# Substitutions in a minibinder against a DUF3052 domain-containing protein

The target was the DUF3052 domain-containing protein from Candidatus Planktophila sulfonica.

Target sequence: MGFAKGELILEIGYGPDCDDALRADIKKIVATDFHEDTTTEVVDAVLLWFRDGDGDLVDELMDASTYLSETGPIWVLTPKVGRDGHVEPSDIQDAGPTCGLSQTSTIAVAKDWTATRLVARKAGKR

Starting binder: SRRERFGEYLAFFRNVFRRLVREGGLSLEEKLRFVEVLQVLIRERLYDELERAYRTVEREGLSPREAFERLLRIV

The two are predicted to dock like this:
């Protein structure tokens, strides 16, 4: 996931189904606690835990983008196939461009979770 | 501090945005413009411009829709 020490991370959608070992690993790398959506800080990256049934992914991505200056990633964490709240890859693929975001990677980050990295299309444009 | 107040003003307008989205009052185009405006305010450090918009909303008691439209005029 490419995090660095001192980065400010906003976490959205945390709940009992989330993977606490992954969260601990990220916190150890950045050496900071996660911010919540009540923060007044501009953050370097967003972790968005999103399940089918959580609402409109496009709206969530736009809300998350308002905490970033321009180039920081949104990591969308979705349940894998076969797990409650599984999100079809095509839904993520469709939502990103609608918000002006490009998908740059998809990785398995935990037993039950896939992470998809989205960044502002202008920042990744060639 | 000036940075702290700037963050508070950003949070105010995010809450306006969230309210309007929840109520179904914004088109996709309006949502995208909001995101663009906030990112410009952050990137360009337009502290005074954001504060003036906030103070106008507060002084005139603007509705959420009016506050949203005032913000979009900054950029």
């Amino acid at each position: 996931m490419g995090f660095a020490k001192g980065e400010l991370i906003l976490e959205i959608g945390y709940g009992p189904d989330c993977d606490d070992a992954l969260r601990a690993d990220i916190k150890k790398i950045v050496a900071t606690d996660f911010h919540e959506d009540t923060t007044t800080e501009v953050v370097d990256a967003v972790l968005l835990w999103f399940r089918d049934g959580d609402g409109d992914l496009v709206d969530e991505l736009m809300d998350a983008s308002t905490y970033l200056s321009e180039t920081g990633p949104i990591w969308v964490l979705t349940p894998k196939v076969g797990r409650d709240g599984h999100v079809e890859p095509s839904d993520i693929q469709d939502a990103g461009p609608t918000c002006g975001l490009s998908q740059t990677s998809t990785i398995a980050v935990a037993k039950d979770w896939t992470a998809t990295r989205l960044v502002a299309r202008k920042a990744g444009k060639r | 501090s000036r940075r702290e107040r700037f963050g508070e003003y950003l949070a105010f307008f995010r809450n306006v945005f969230r309210r309007l989205v929840r109520e179904g009052g914004l088109s996709l185009e309006e949502k995208l413009r909001f995101v663009e405006v906030l990112q410009v305010l952050i990137r360009e450090r337009l502290y005074d411009e954001l504060e003036r918009a906030y103070r106008t909303v507060e002084r005139e008691g603007l509705s959420p829709r009016e506050a949203f439209e005032r913000l979009l005029r900054i950029v």

All structures and outcomes described here came from computational prediction, and none was measured in an experiment.

## Step 1: G7→A, F34→M and Q39→N

With G7→A, F34→M and Q39→N, the binder ranked far worse than the starting sequence. In its first helix, A7 settled against target T40. In its second, M34 lost the packing that phenylalanine had made on target T66, and the shorter N39 gave up glutamine's hydrogen bond to the backbone of target S65. These losses probably outweighed the new packing, although their separate costs were unknown.

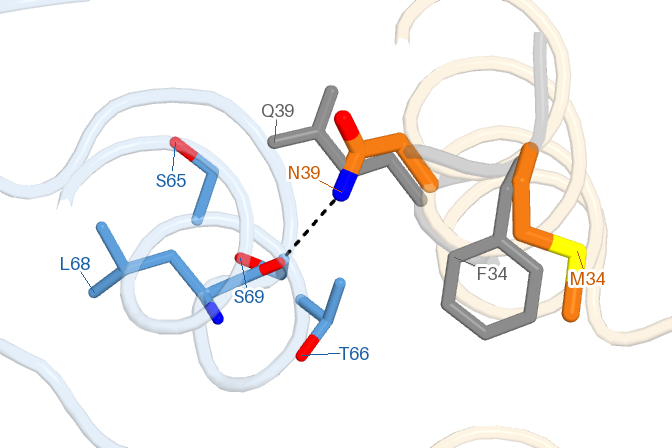
Binder Q39→N and F34→M near target S65, T66, L68 and S69, with old side chains in gray, new ones in orange and target residues in blue. These views use one predicted model apiece and draw its polar contacts as dashes; the text follows the consensus of the predictions, so the two can differ.

## Step 2: G7→A, R18→S and L32→Y

Combining G7→A, R18→S and L32→Y was predicted to diminish binding greatly. The binder could no longer be placed reliably on the target. In the parent sequence, R18 had formed a salt bridge with target D63 and a hydrogen bond to target Y67, while L32 lay against target M62 and C99. Serine lacks arginine's reach and charge, and tyrosine needs more room than leucine, so either could have contributed.

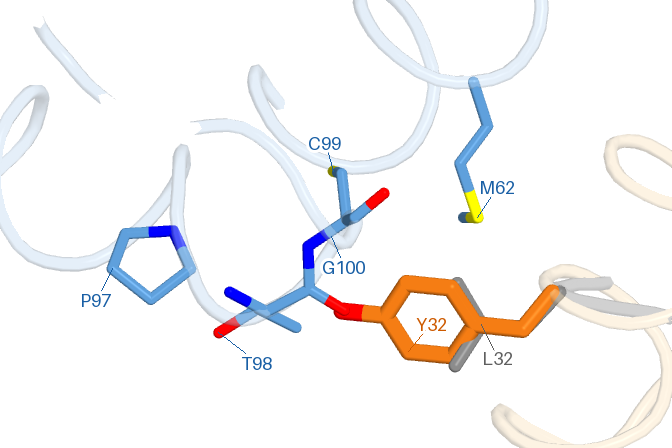
Binder L32→Y, overlaid on the parent's pose, near target M62, P97, T98, C99 and G100.

## Step 3: V21→Y, L32→H and I42→F

The variant carrying V21→Y, L32→H and I42→F came out far behind in the prediction. Its position on the target was uncertain. Binder V21 had rested on target D59, L32 on target M62 and C99, and I42 on target V42. Each substitution put a rigid ring where an aliphatic side chain had fitted, which may have crowded the interface.

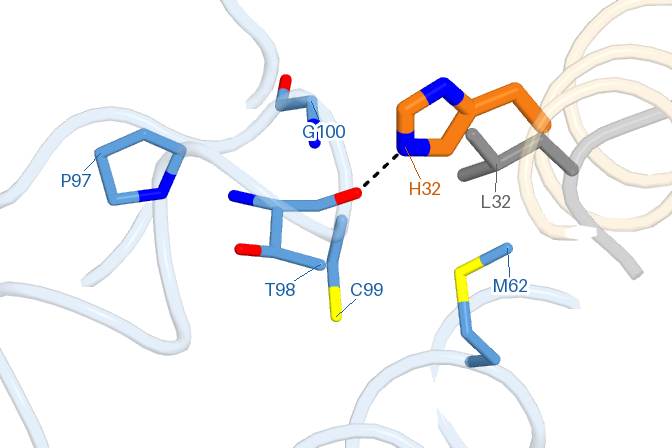
Binder L32→H beside target M62, P97, T98, C99 and G100.

## Step 4: G7→T

G7→T alone ranked worse. Glycine had only grazed target T40, whereas threonine packed against it, as did binder A11 one turn along. The added contact did not explain the decline, though the modest helix propensity of a β-branched residue may have played a part. The starting sequence remained the parent.

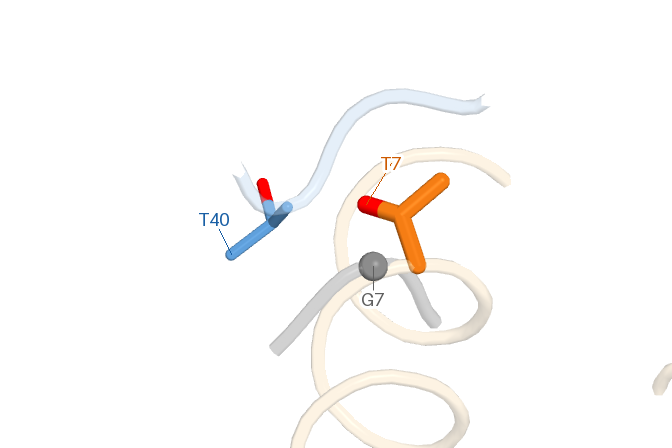
Binder G7→T next to target T40.

## Step 5: F17→Y, L32→M and S63→P

The modelled interface improved with F17→Y, L32→M and S63→P, and this variant became the parent sequence. Binder Y17 lay against target T66, where phenylalanine had only brushed target M62 and D63. The flexible M32 kept the packing on target M62 but not on C99. Binder P63, in a loop, had no steady contact with the target.

Elsewhere, binder R14 gained a hydrogen bond to the backbone of target T39, R18 a salt bridge with target D37, and A11 packing on target T40. Binder V21 left target D59, L28 left target M62, and Q39 lost its bond to target S65. The binder seemed to have shifted slightly, and no single substitution could be credited.

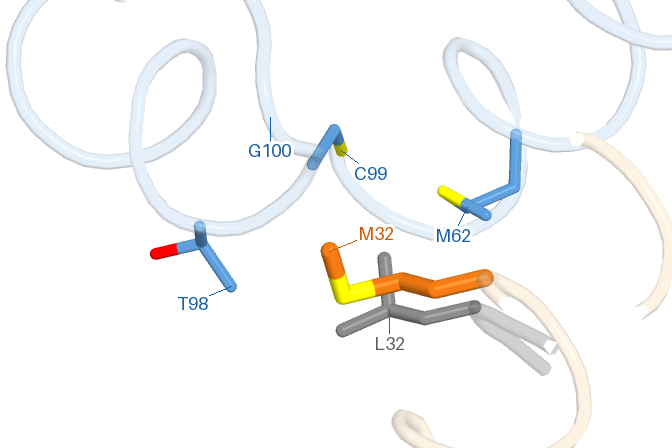
Binder L32→M near target M62, T98, C99 and G100.

## Step 6: R14→K, R18→K and K31→R

Computed binding went down sharply with R14→K, R18→K and K31→R. Although every charge was preserved, no dependable binding position emerged. Binder R14 had hydrogen-bonded to target T39 and T66, R18 had engaged target D37, D63 and Y67, and K31 had paired with target D59. Arginine's flat guanidinium group can span several partners in a way that lysine's compact amine cannot, so geometry apparently mattered as well as charge.

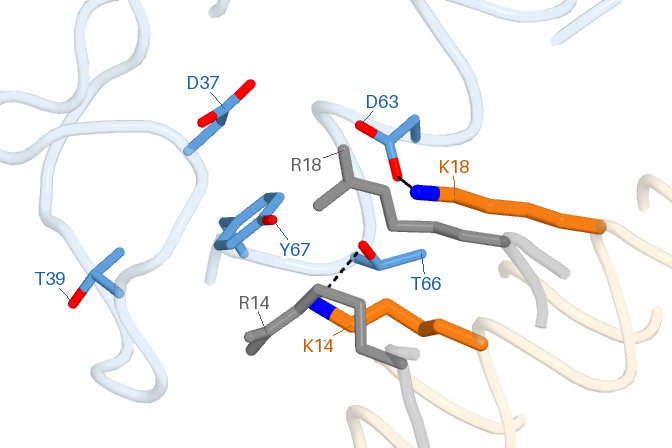
Binder R14→K and R18→K among target D37, T39, D63, T66 and Y67.

## Step 7: L38→F

L38→F, in the binder's second helix, came out ahead in the prediction and was carried into the new parent sequence. Both side chains packed on target T66, but the broader ring probably covered it more fully, alongside binder F34. Binder L28 also regained target M62. The gain came even though binder Y17 drew away from target T66, A11 from target T40 and R14 from target T39, suggesting that those recently acquired contacts were dispensable.

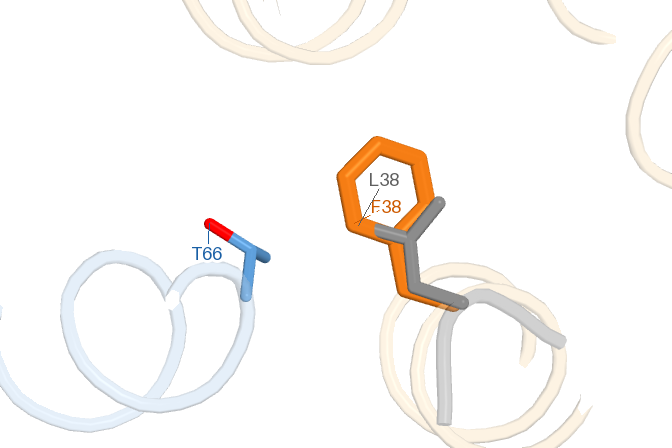
Binder L38→F against target T66.

## Step 8: A11→R, R19→E and L20→V

Together, A11→R, R19→E and L20→V ranked far worse. Binder R11 reached the backbone of target T38 and packed on T40, but binder E8 lost its own hold on T40, and R18 lost a hydrogen bond to the backbone of target D37. Positions 19 and 20 had no lasting target contacts before or after. The long arginine may have displaced its neighbours, or the other substitutions may have disturbed the helix.

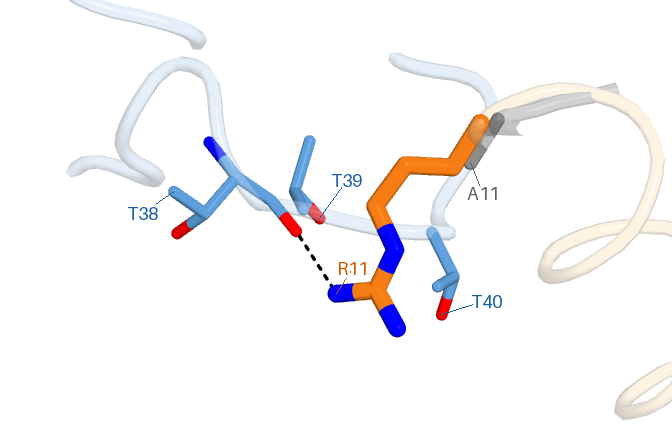
Binder A11→R near target T38, T39 and T40.

## Step 9: R52→E

R52→E left computed binding about the same, and the parent was kept. This position in the binder's third helix lay away from the target, which probably explained why a charge reversal was tolerated. Binder R18 lost its backbone bond to target D37 and L28 its packing on target M62, without evident cost.

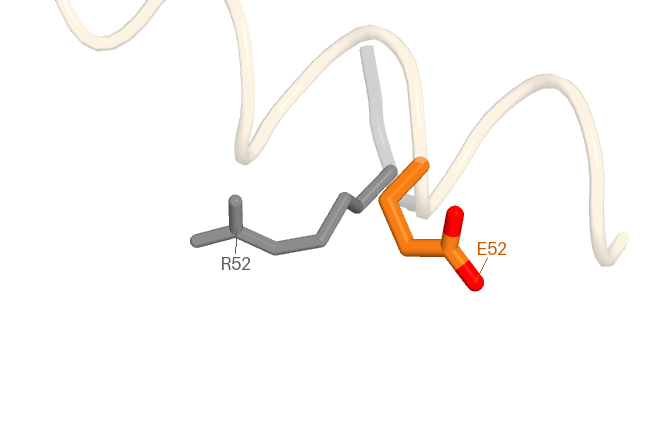
Binder R52→E, with no target residue close enough to be drawn.

## Step 10: F12→Y, E36→R and R45→G

The ranking scarcely moved with F12→Y, E36→R and R45→G, so these were not retained. None of these binder positions, in the first helix, the second helix and a loop respectively, held a steady contact with the target in either version. That was consistent with their tolerance of altered charge and size.

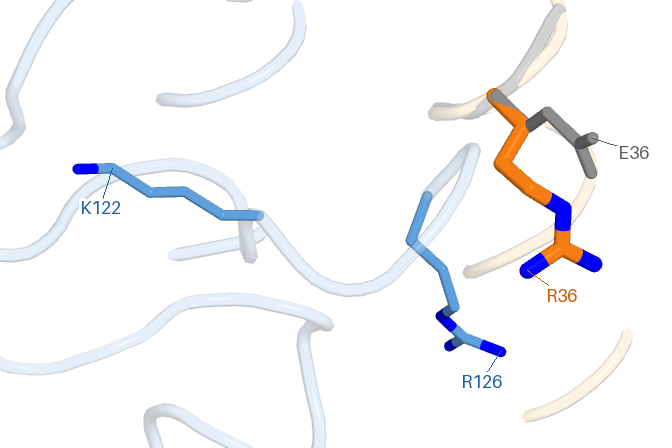
Binder E36→R with target K122 and R126.

## Step 11: R43→A

The modelled interface deteriorated with R43→A. At the end of the binder's second helix, arginine had lain along target E70 and formed a salt bridge with it. Alanine, short and uncharged, hardly reached that residue. Because the substitution was made alone, it gave direct support for the value of this pairing.

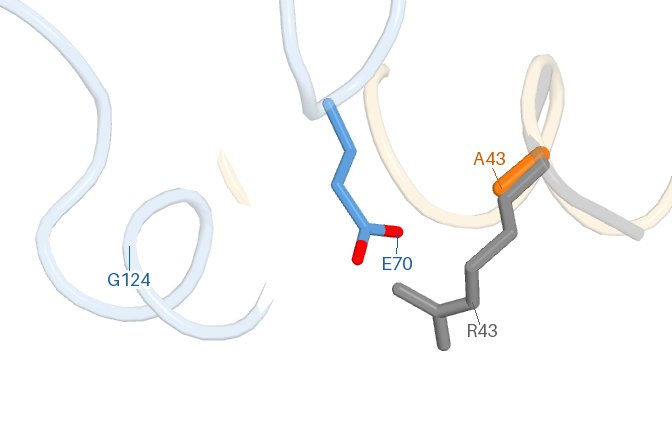
Binder R43→A near target E70 and G124.

## Step 12: E8→F, R14→K and R18→P

E8→F, R14→K and R18→P put the design far behind its parent in the prediction. The placement of the binder became unreliable. Its E8 had rested on target T40, while R14 and R18 had supplied the hydrogen bonds around target D63, T66 and Y67. Proline cannot replace those interactions, and because it lacks a backbone NH it may also have kinked the first helix.

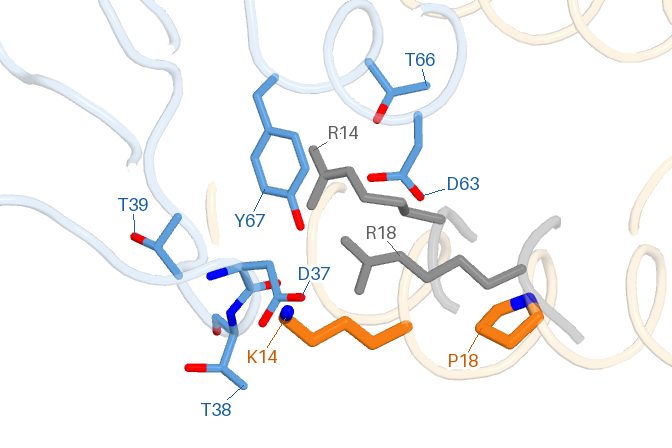
Binder R14→K and R18→P, overlaid on the parent's pose, near target D37, T38, T39, D63, T66 and Y67.

## Step 13: R18→Q, I42→S and R43→K

A large drop in computed binding followed R18→Q, I42→S and R43→K. Binder Q18 still hydrogen-bonded to target D63 and Y67, but it could not form a salt bridge and no longer reached target D37. Binder S42 kept contact with target S69 while losing target V42, and K43 failed to pair with target E70. Binder E8 also left target T40. Retaining hydrogen bonds at position 18 apparently could not offset the combined loss of ion pairs and nonpolar packing.

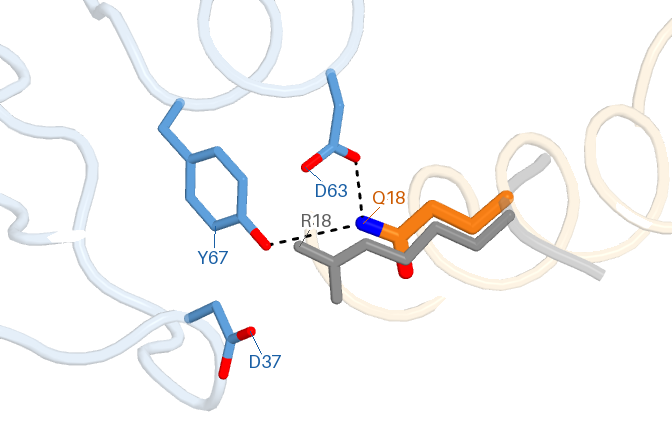
Binder R18→Q with target D37, D63 and Y67.

## Step 14: V21→I

Lengthening a binder side chain through V21→I ranked worse. Valine and isoleucine both made only glancing contact with target D59, so the contacts offered no clear explanation. One possibility was that extra nonpolar bulk was unwelcome beside an aspartate already paired with binder K31.

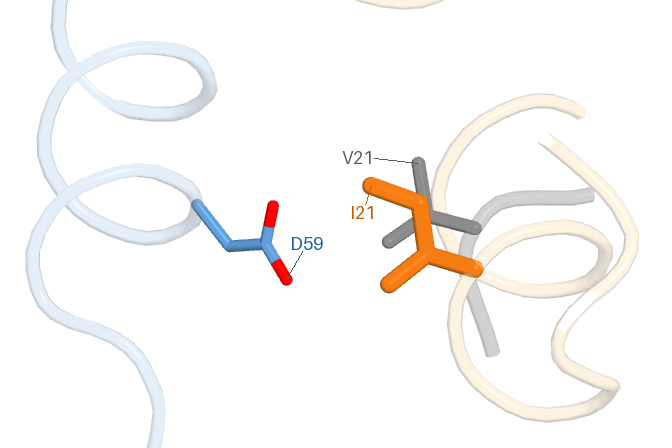
Binder V21→I beside target D59.

## Step 15: F34→M

F34→M, this time alone, was predicted to diminish binding. As in step 1, methionine did not maintain the ring's packing on target T66. Binder Y17 moved onto that threonine, M32 onto target C99 and V35 onto target S65, but these contacts did not compensate. The broad, rigid phenylalanine seemed better suited to the site than a flexible chain.

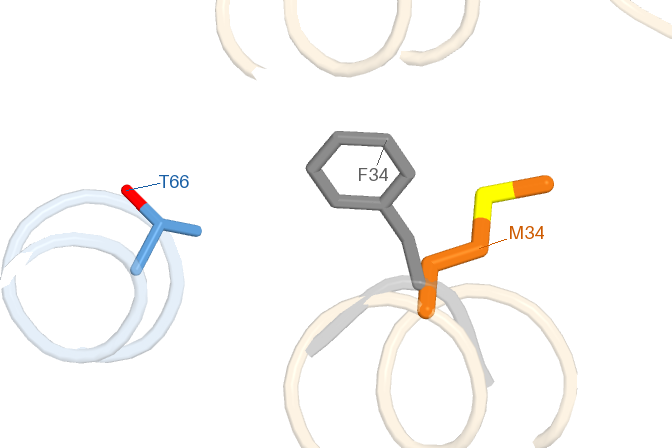
Binder F34→M near target T66.

## Step 16: M32→S

With M32→S the prediction was essentially unchanged, and the parent kept its methionine. That side chain had packed on target M62, whereas serine only skimmed M62 and T98. Packing from binder position 32 therefore seemed to contribute little, perhaps because binder L28, K31 and V35 also covered target M62.

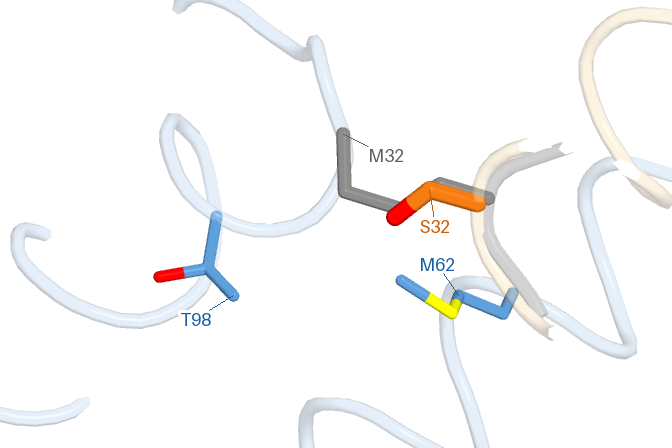
Binder M32→S near target M62 and T98.

## Step 17: R18→F, L28→M and I42→F

The modelled interface deteriorated markedly under R18→F, L28→M and I42→F. Binder M28 added target V58 to its contacts with M62 and T98, and F42 kept isoleucine's partners, target V42 and S69. Binder F18 lay against target D63 and Y67 but offered neither charge nor hydrogen bonds. Binder E8 also lost target T40, and K31 its packing on target M62. A nonpolar ring against an aspartate was a plausible cause, though it was not tested alone.

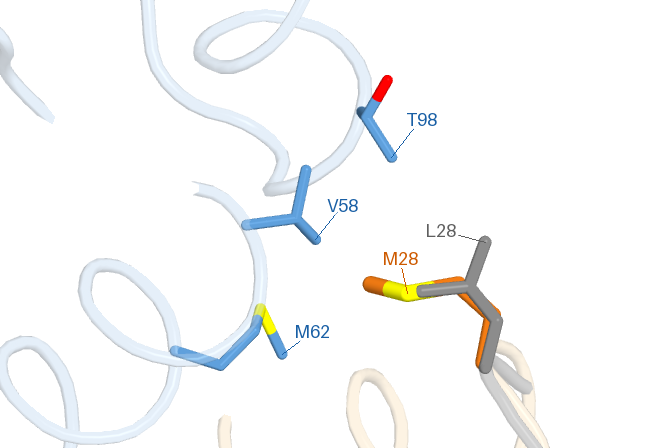
Binder L28→M with target V58, M62 and T98.

## Step 18: L10→Y, R14→M and V35→F

The combination of L10→Y, R14→M and V35→F ranked far worse. The prediction gave no trustworthy arrangement of the complex. Methionine could not reproduce the hydrogen bonds from binder R14 to the side chain and backbone of target T66. The new rings might also have been too large where binder V35 had met target M62 and L10 had brushed target V42.

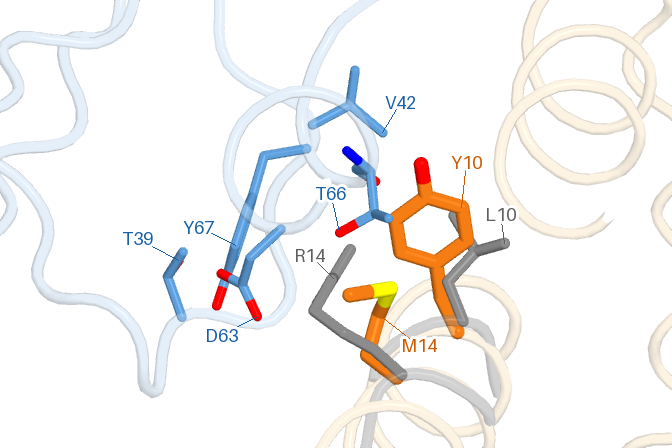
Binder R14→M and L10→Y, overlaid on the parent's pose, near target T39, V42, D63, T66 and Y67.

## Step 19: K31→I

On its own, K31→I sent computed binding steeply down. The binder no longer had a well-defined position on the target. Lysine had done two jobs, pairing its amine with target D59 and laying its hydrocarbon stem on target M62. Isoleucine is nonpolar like that stem but is branched and uncharged, so losing the salt bridge was the likeliest cause.

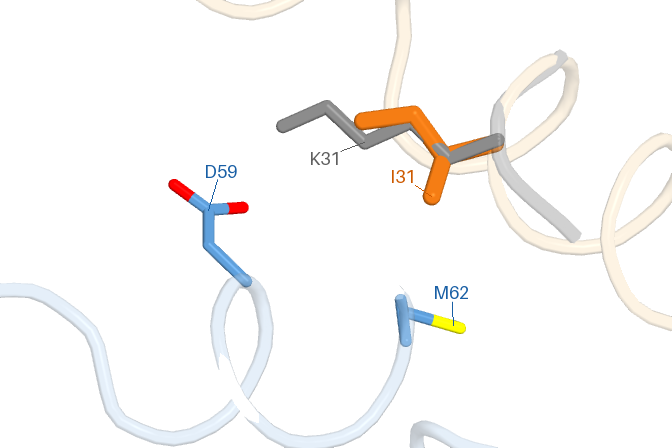
Binder K31→I beside target D59 and M62.

## The best design

The overall best design came from step 7 and carried F17→Y, L32→M, S63→P and L38→F. It ranked far better than the starting sequence, and its interface was predicted with confidence.

Final binder: SRRERFGEYLAFFRNVYRRLVREGGLSLEEKMRFVEVFQVLIRERLYDELERAYRTVEREGLPPREAFERLLRIV

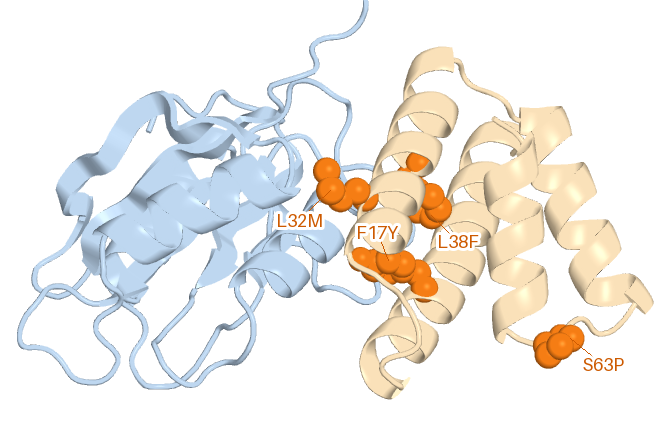
The whole final complex, with the target in pale blue, the binder in pale orange and the side chains that differ from the start as orange spheres.

## What this target wants from a binder

The predictions favored nonpolar packing on the target helix bearing M62 and T66, flanked by positive side chains. Phenylalanines at binder positions 34 and 38 suited target T66, and single substitutions supported both. Binder L28, M32 and V35 covered target M62, although serine served about as well at position 32. At the edges, binder I42 met target V42 and S69, and E8 rested on target T40.

Among the charged positions, binder K31 opposite target D59 had the strongest individual evidence, followed by R43 opposite target E70. The predictions also favored keeping binder R14 for target T66 and Y67, and R18 for target D37, D63 and Y67. Every variant that replaced either arginine ranked far worse, though always with other substitutions present.

The changes to avoid were removing these charges, assuming that lysine and arginine were interchangeable, and introducing threonine at binder position 7 or isoleucine at 21. Rings at positions 32 and 42 were suspect, but appeared only in combinations. Binder positions 12, 36, 45 and 52 tolerated the substitutions tried. Above all, the predictions favored preserving the salt bridges and the aromatic cover on target T66 over simply adding contacts.